The target is the PH domain of Dok-7 from Takifugu rubripes: SVVVEGYARLRDGKKWKTRWLVLRKPSPVADCLLLLVFKDKSDKVQGNKERLSATLEELCGLEVGPWYEGVAFTLAILCLTQTTLLGFDSKEALLAWDARLRYSLG

The starting binder is a nanobody: QWQLVESGGGLVQAGGSLRLSCTASGFTFSRRLMGWYRQTAGNEREWVAFIFPRGNTQYADSVKGRFTISRDNAKNTVYLQMNSLKPEDTAVYYCAAAELGFGARFHWGQGTPVTVSS

Computed backbone of the complex, before any changes:
């Protein structure tokens, strides 16, 4: 079940990359997230293979971050041994994603 | 090469305090997530605290209110102030550093042992 999806910037290595991101839970009771990364919305809608998928396990927290590497509105998903950092063009988009994720994860 | 060197561990009585330090080199400290983890014998490494490049912090529930993480970007140093220590806090404490973002790896120090006697 999809928790949130849409265009966002993904921090991948040392670059920000704009992608259609899908964050979903594998089941309603899961305490992890699946991240699916598509080139664009068209690829997701047509059922094309994602460019990348990752399981975000052992979640430690969510952090609404200030500026990072040129992006003013960031959201960090912190796991025990990995991080995922999302960027947004507006505070409104950041807060909407943060709210959806916090609600779904409890 | 990223290097992290912890110090400040030792033996302390329950109820006491210790301050751990971790000095970093080989990377741009001010732009990295820093953290502390701990590990007891026979168990998986447990997250304790994170501090973001600009100072936001997060803590594990088991240490909230007792431990404080801080950083001094001018000295490339992250600290963990541990107050009201309990025997359950006995562990080897590890400094950690990471880039923020997908595919980033965590880097670890050698660890500094902390023993809290009852």
């Amino acid at each position: 079940s999809v928790v949130v999806e849409g265009y966002a910037r993904l921090r991948d290595g040392k670059k920000w990359k704009t992608r259609w991101l899908v964050l979903r839970k594998p089941s309603p009771v899961a305490d992890c997230l699946l991240l699916l990364v598509f080139k664009d919305k068209s690829d997701k809608v047509q059922g094309n293979k994602e460019r990348l998928s990752a399981t975000l396990e052992e979640l430690c927290g969510l952090e609404v971050g200030p500026w990072y590497e040129g992006v003013a509105f960031t959201l960090a998903i912190l796991c025990l041994t990995q991080t995922t950092l999302l960027g947004f063009d507006s505070k409104e988009a950041l807060l909407a994603w943060d709210a959806r994720l916090r609600y779904s994860l409890g | 090469q990223w290097q992290l060197v912890e110090s400040g561990g030792g033996l302390v009585q329950a109820g006491g305090s210790l301050r751990l330090s971790c000095t970093a080199s080989g990377f741009t400290f001010s732009r990295r997530l820093m953290g502390w983890y701990r590990q007891t014998a026979g168990n998986e490494r447990e997250w304790v605290a994170f501090i973001f490049p600009r100072g936001n912090t997060q803590y594990a529930d088991s240490v909230k209110g007792r431990f404080t993480i801080s950083r001094d970007n001018a000295k490339n140093t992250v600290y963990l102030q541990m107050n009201s220590l309990k025997p359950e806090d006995t562990a080897v404490y590890y400094c950690a550093a990471a880039e923020l973002g997908f595919g980033a790896r965590f880097h670890w120090g050698q660890g500094t042992p902390v023993t809290v006697s009852s």

Residues are numbered sequentially along each chain, not by an antibody scheme. The site lies mostly on the target's strands. The binder's CDR2 meets target E63, A76 and L78, its framework touches target C60 and L80, and its CDR3 runs past target T83 toward R11, L35 and L52. Every structure here is predicted, and every outcome is inferred from those predictions rather than measured.

The first step replaces a glycine in the binder's CDR3, G101S, and the design ranks far higher. Glycine offers only a backbone hydrogen bond to target T83. Serine keeps that bond and also rests against target R11 and G13. Binder G103 and A104 gain backbone bonds with T83, and binder L33 reaches target L78, although binder L100 loses touch with target T83 and L85. Serine is less flexible than glycine, so it may settle the loop along the target's strand. This design becomes the parent sequence, the one to be edited and compared against.

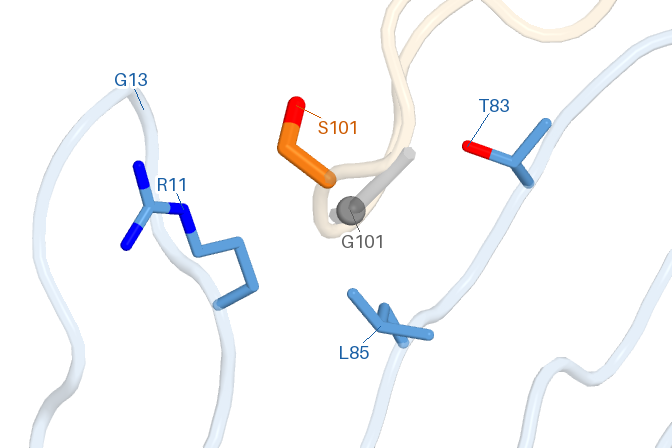
G101S beside target R11, G13, T83 and L85, with the old side chain gray, the new one orange and target residues blue. Here and below, any dashes link polar atoms that lie close in one sampled model; some don't hold up in repeat predictions, and the text doesn't count them.

N56M, in CDR2, ranks lower than the parent sequence. Asparagine hydrogen-bonds to target E63, whereas methionine lies against target G65 and P66. Binder Q58 also loses its bond to the backbone of target L62. The new nonpolar contact apparently does not repay the lost polar ones, and asparagine stays.

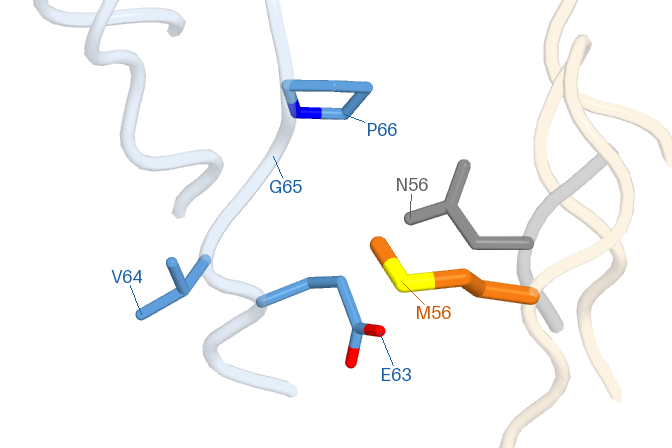
N56M with target E63, V64, G65 and P66.

With A104S in CDR3, the design ranks lower. Both residues make the same backbone bond with target T83, so the added hydroxyl brings no new interaction. Binder L33 loses contact with target L78, which may signal a small shift in fit. The replacement is dropped.

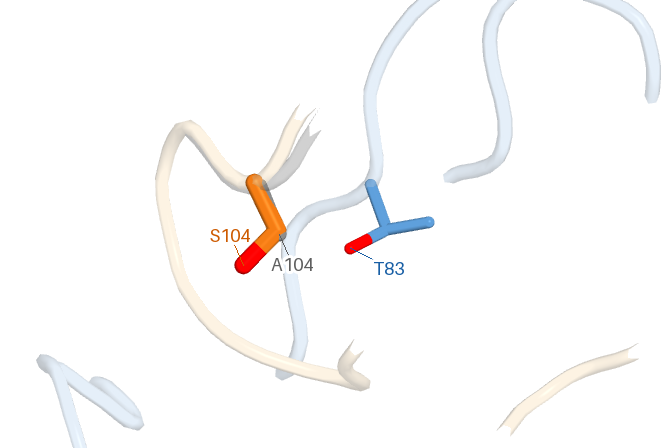
A104S next to target T83.

The CDR3 replacement E99L ranks far lower and is discarded. The backbone bond to target T83 survives, while binder S101 trades its close fit against target R11 and G13 for hydrogen bonds to their backbones. These changes hardly explain so large a fall. One possibility is that the side chain faces water, which suits glutamate better than leucine.

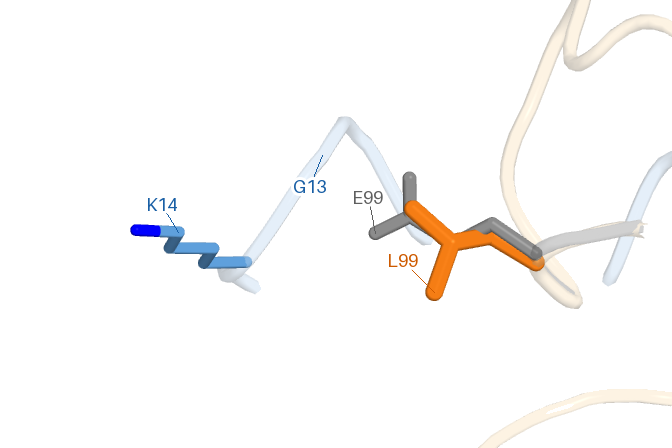
E99L near target G13 and K14.

Next comes S101D, which ranks lower. Aspartate keeps the backbone bond to target T83 and, in place of serine's fit against target R11 and G13, hydrogen-bonds to the backbone of target D12, G13 and K14. Binder E99 also gains a salt bridge with K14. However, the new carboxylate sits near the negative D12, and binder F106 loses its backbone bond with target T81. Repulsion and the cost of stripping water from a charge may outweigh the added bonds. Serine remains.

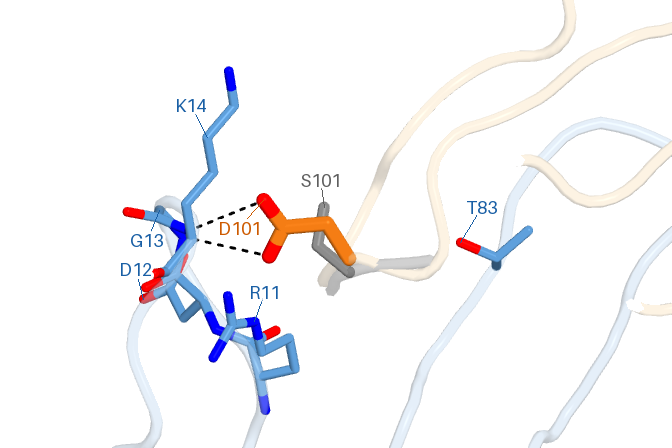
S101D among target R11, D12, G13, K14 and T83.

F102W enlarges an aromatic residue in CDR3 and ranks far lower. Phenylalanine nestles among target L10, L35, L52 and A54 while its backbone pairs with that of target R11. The tryptophan variant cannot be placed reliably on the target, so its contacts are unknown. The double ring is plausibly too large for this hydrophobic pocket.

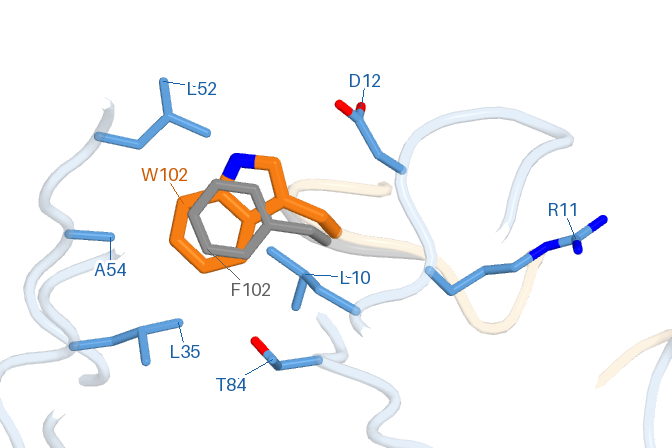
F102W with target L10, R11, L35, L52 and A54.

In CDR2, F52K ranks far below the parent sequence. The phenylalanine ring covers target E63, A76 and L78, and with lysine the prediction gives no dependable arrangement of the complex. A positive charge might seem a good partner for E63, but a flexible, charged chain is probably a poor cover for the nonpolar A76 and L78.

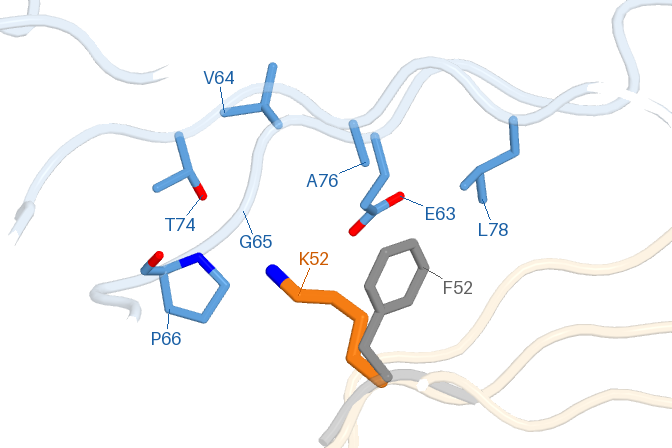
F52K laid onto the parent's pose, with target E63, A76 and L78.

Threonine at the same position, F52T, also ranks far lower. It only grazes target E63 and no longer reaches target A76 or L78. Binder W47 and L100 gain contacts with target L80 and T83 respectively, but binder L33 leaves L78 and binder F106 loses its bond with target T81. Threonine seems too short to fill the ring's space, and phenylalanine is retained.

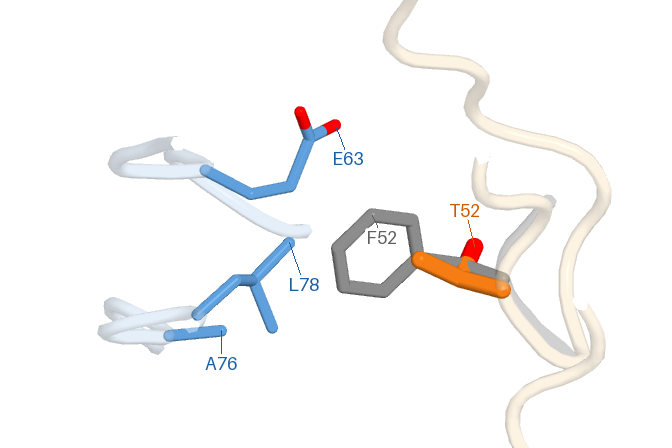
F52T facing target E63, A76 and L78.

F106M, late in CDR3, ranks about the same. Phenylalanine lies across target L80, T81, Q82 and T83. Methionine touches only T81 and keeps the backbone bond to it, while elsewhere binder R54 loses contact with target P66. The ring's broader footprint therefore appears dispensable. With no gain, the parent sequence is unchanged.

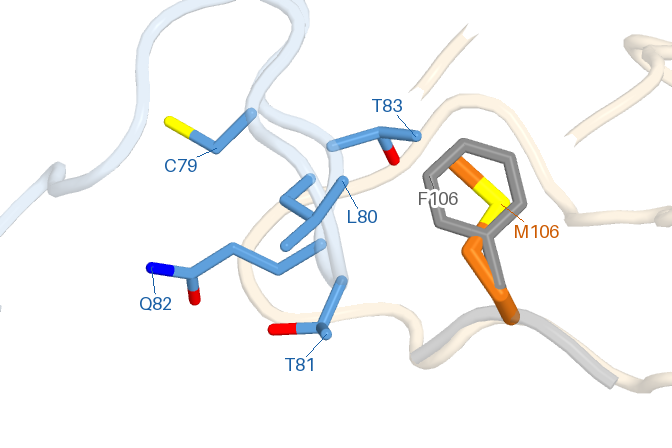
F106M alongside target L80, T81, Q82 and T83.

The CDR2 replacement Q58L ranks far higher. Glutamine touches target E63 and hydrogen-bonds both to it and to the backbone of target L62. Leucine simply leans against E63, and binder F106 loses its backbone bond with target T81, so the contacts alone do not explain the gain. An interface hydrogen bond replaces one to water and can be worth little overall, and leucine may fill this space at a lower cost in lost hydration. The parent sequence now carries both G101S and Q58L.

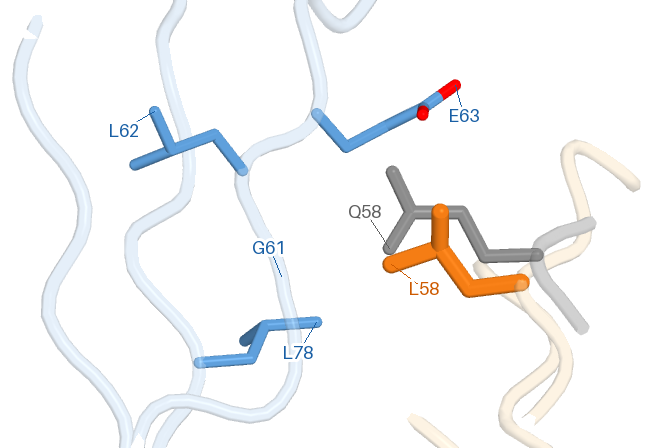
Q58L with target G61, L62, E63 and L78.

Against this new parent, F50H in CDR2 ranks far lower. Phenylalanine touches target C60 and L78. Histidine keeps only L78, and binder L33 loses its own contact with that leucine. A smaller, more polar ring is likely a poor match for this nonpolar patch, and it is not kept.

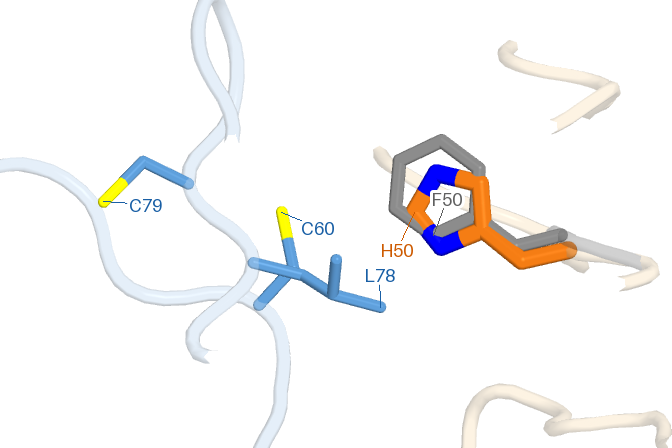
F50H beside target C60, C79 and L78.

L100I swaps one isomer for another in CDR3, and the design ranks far lower. Isoleucine preserves leucine's contact with target Y68 and adds target L85. Elsewhere, binder L33 parts from target L78, binder F50 from target C60, and binder S101 from target R11, although the serine gains a bond to the backbone of target G13. Branching next to the backbone may reshape the loop enough to disturb the wider interface.

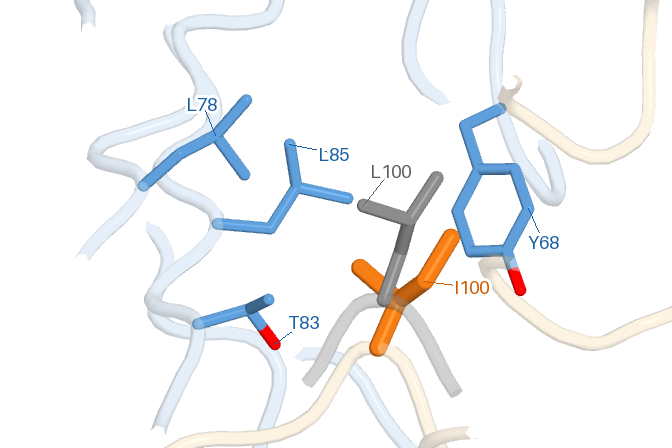
L100I among target Y68, L78, T83 and L85.

Adding a side chain in CDR3 with G103Y gives a design that ranks far lower. Tyrosine retains glycine's backbone pairing with target T83, touches target A54, L56 and Q82, and adds hydrogen bonds with target T55 and T84. Binder F106 regains its bond with target T81, while binder L33 loses target L78. The contacts do not account for the fall; perhaps the loop needs a backbone shape that glycine adopts most easily.

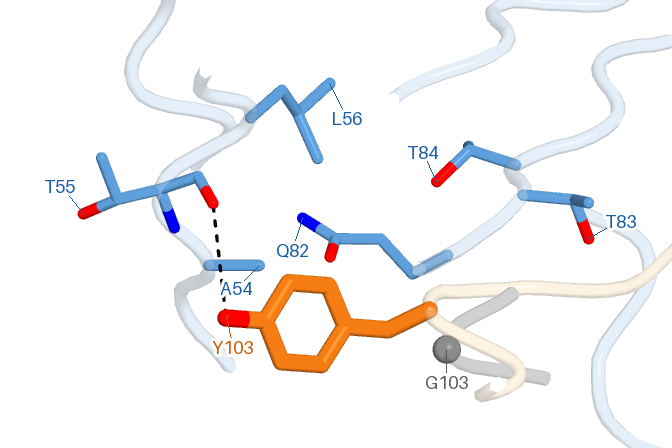
G103Y with target A54, T55, L56, Q82, T83 and T84.

The following step, L100N, ranks far lower. Leucine rests against target Y68, whereas the asparagine variant has no trustworthy predicted placement. A polar amide presumably cannot supply the same hydrophobic contact. Taken with the isoleucine result, this suggests that both shape and nonpolar character matter, and leucine stays.

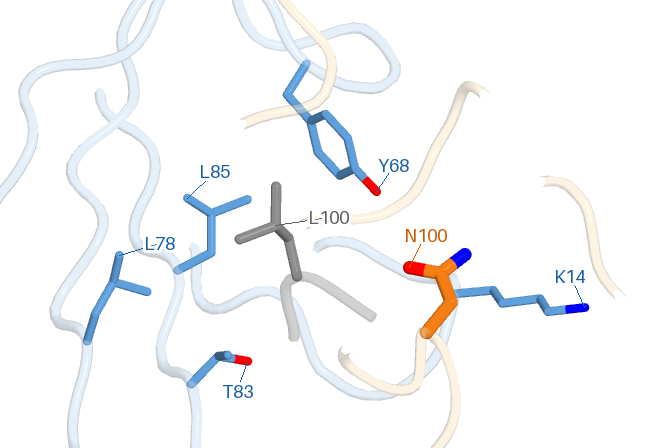
L100N laid onto the parent's pose, with target Y68, L78, T83 and L85.

A98S, near the start of CDR3, ranks far below the parent sequence and is set aside. Alanine and serine each only brush target T83, and no other contact changes, so the interface offers no explanation. The hydroxyl might unsettle the base of the binder's own loop.

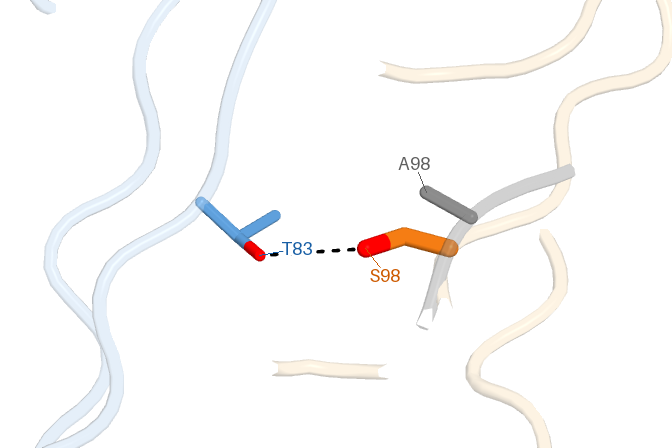
A98S near target T83.

With F102D, the design ranks far lower. The ring that fills the pocket of target L10, L35, L52 and A54 is gone, and the complex is no longer predicted with confidence. A short, charged side chain is costly to bury among leucines. Since tryptophan also fares badly, the pocket seems to select for size as well as hydrophobicity.

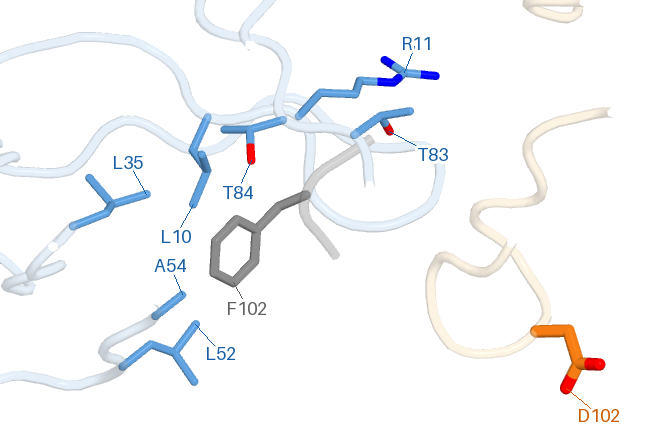
F102D laid onto the parent's pose, with target L10, L35, L52 and A54.

Reversing a charge with E99R leaves the rank essentially unchanged. Arginine keeps the backbone bond to target T83 and comes near the similarly charged target K14, while binder R105 gains a hydrogen bond to target T81. Set beside the leucine result, this suggests that polarity matters more here than the sign of the charge. The parent sequence keeps glutamate.

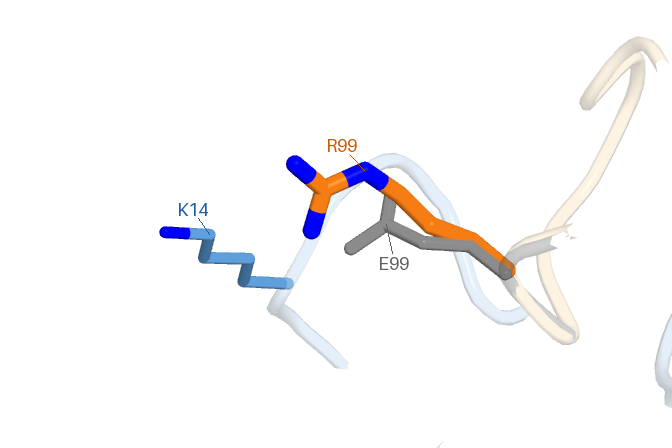
E99R next to target K14.

N56Y ranks far lower. Like methionine earlier, tyrosine gives up the hydrogen bond to target E63 and lies against target G65 and P66. Binder L33, Y37 and W47 find new contacts, but L33 leaves target L78, and binder R31 loses both its backbone bond to target Y68 and its salt bridge with target E69. The bulky ring may displace the binder, and both replacements point to a compact polar partner for E63.

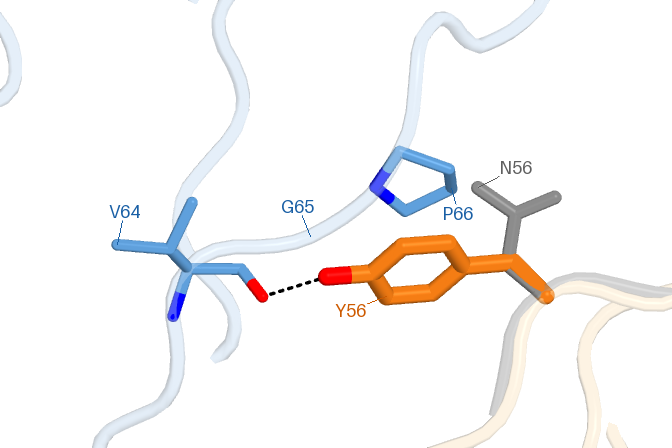
N56Y with the old binder laid onto the new pose, beside target V64, G65 and P66.

Exchanging one ring for another, F52H ranks far lower. Histidine touches target P66 instead of target E63, A76 and L78. Binder F106 recovers its bond with target T81, but binder L33 loses L78. Together with lysine and threonine, this implies that the position needs a large nonpolar surface, and that aromaticity alone is not enough.

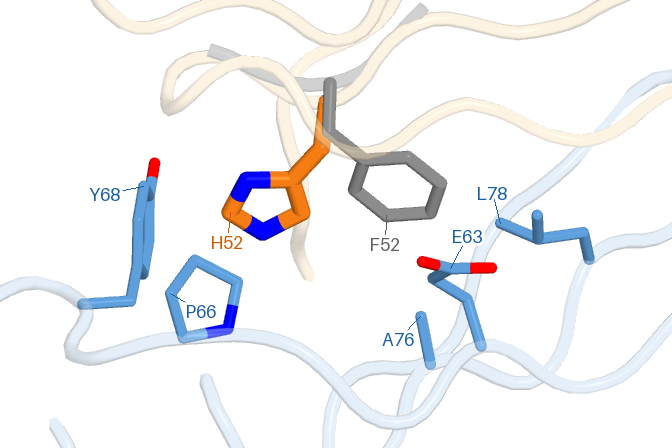
F52H with target E63, P66, A76 and L78.

The best design overall carries G101S and Q58L, ranks far higher than the start and has a confidently predicted interface: QWQLVESGGGLVQAGGSLRLSCTASGFTFSRRLMGWYRQTAGNEREWVAFIFPRGNTLYADSVKGRFTISRDNAKNTVYLQMNSLKPEDTAVYYCAAAELSFGARFHWGQGTPVTVSS

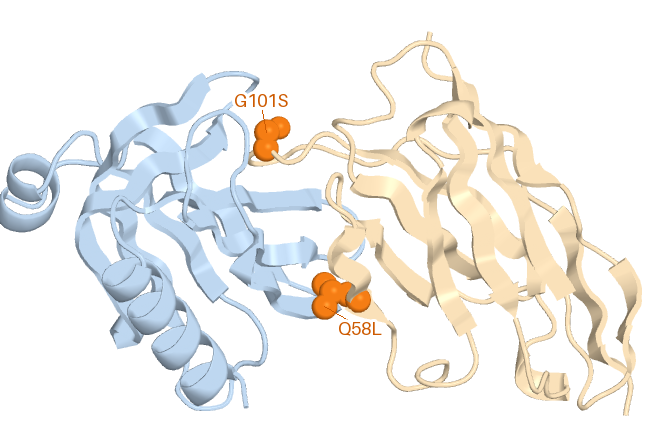
The whole final complex, with the target pale blue, the binder pale orange and the side chains from G101S and Q58L as orange spheres.

The predictions favor a binder that covers two hydrophobic areas and pairs its backbone with a target strand. Binder F102 fills the pocket of target L10, L35, L52 and A54, while binder F50 and F52, helped by L33, cover target C60, A76 and L78. CDR3 follows target T83 and does best with alanine at 98 and 104, leucine at 100 against target Y68, serine at 101 and glycine at 103. Around target E63, the preferred binder residues are a hydrogen-bonding asparagine at 56 and a nonpolar leucine at 58. There is more freedom at binder position 99, which accepts either charge, and at 106, which accepts methionine.

For predicted binding, the binder changes to avoid are polar residues at 50, 52, 100 or 102, a larger ring at 102, isoleucine at 100, leucine at 99, bulk at 56 or 103, and a negative charge at 101 beside target D12. Extra contacts alone are a poor guide, since several replacements add them and still rank lower.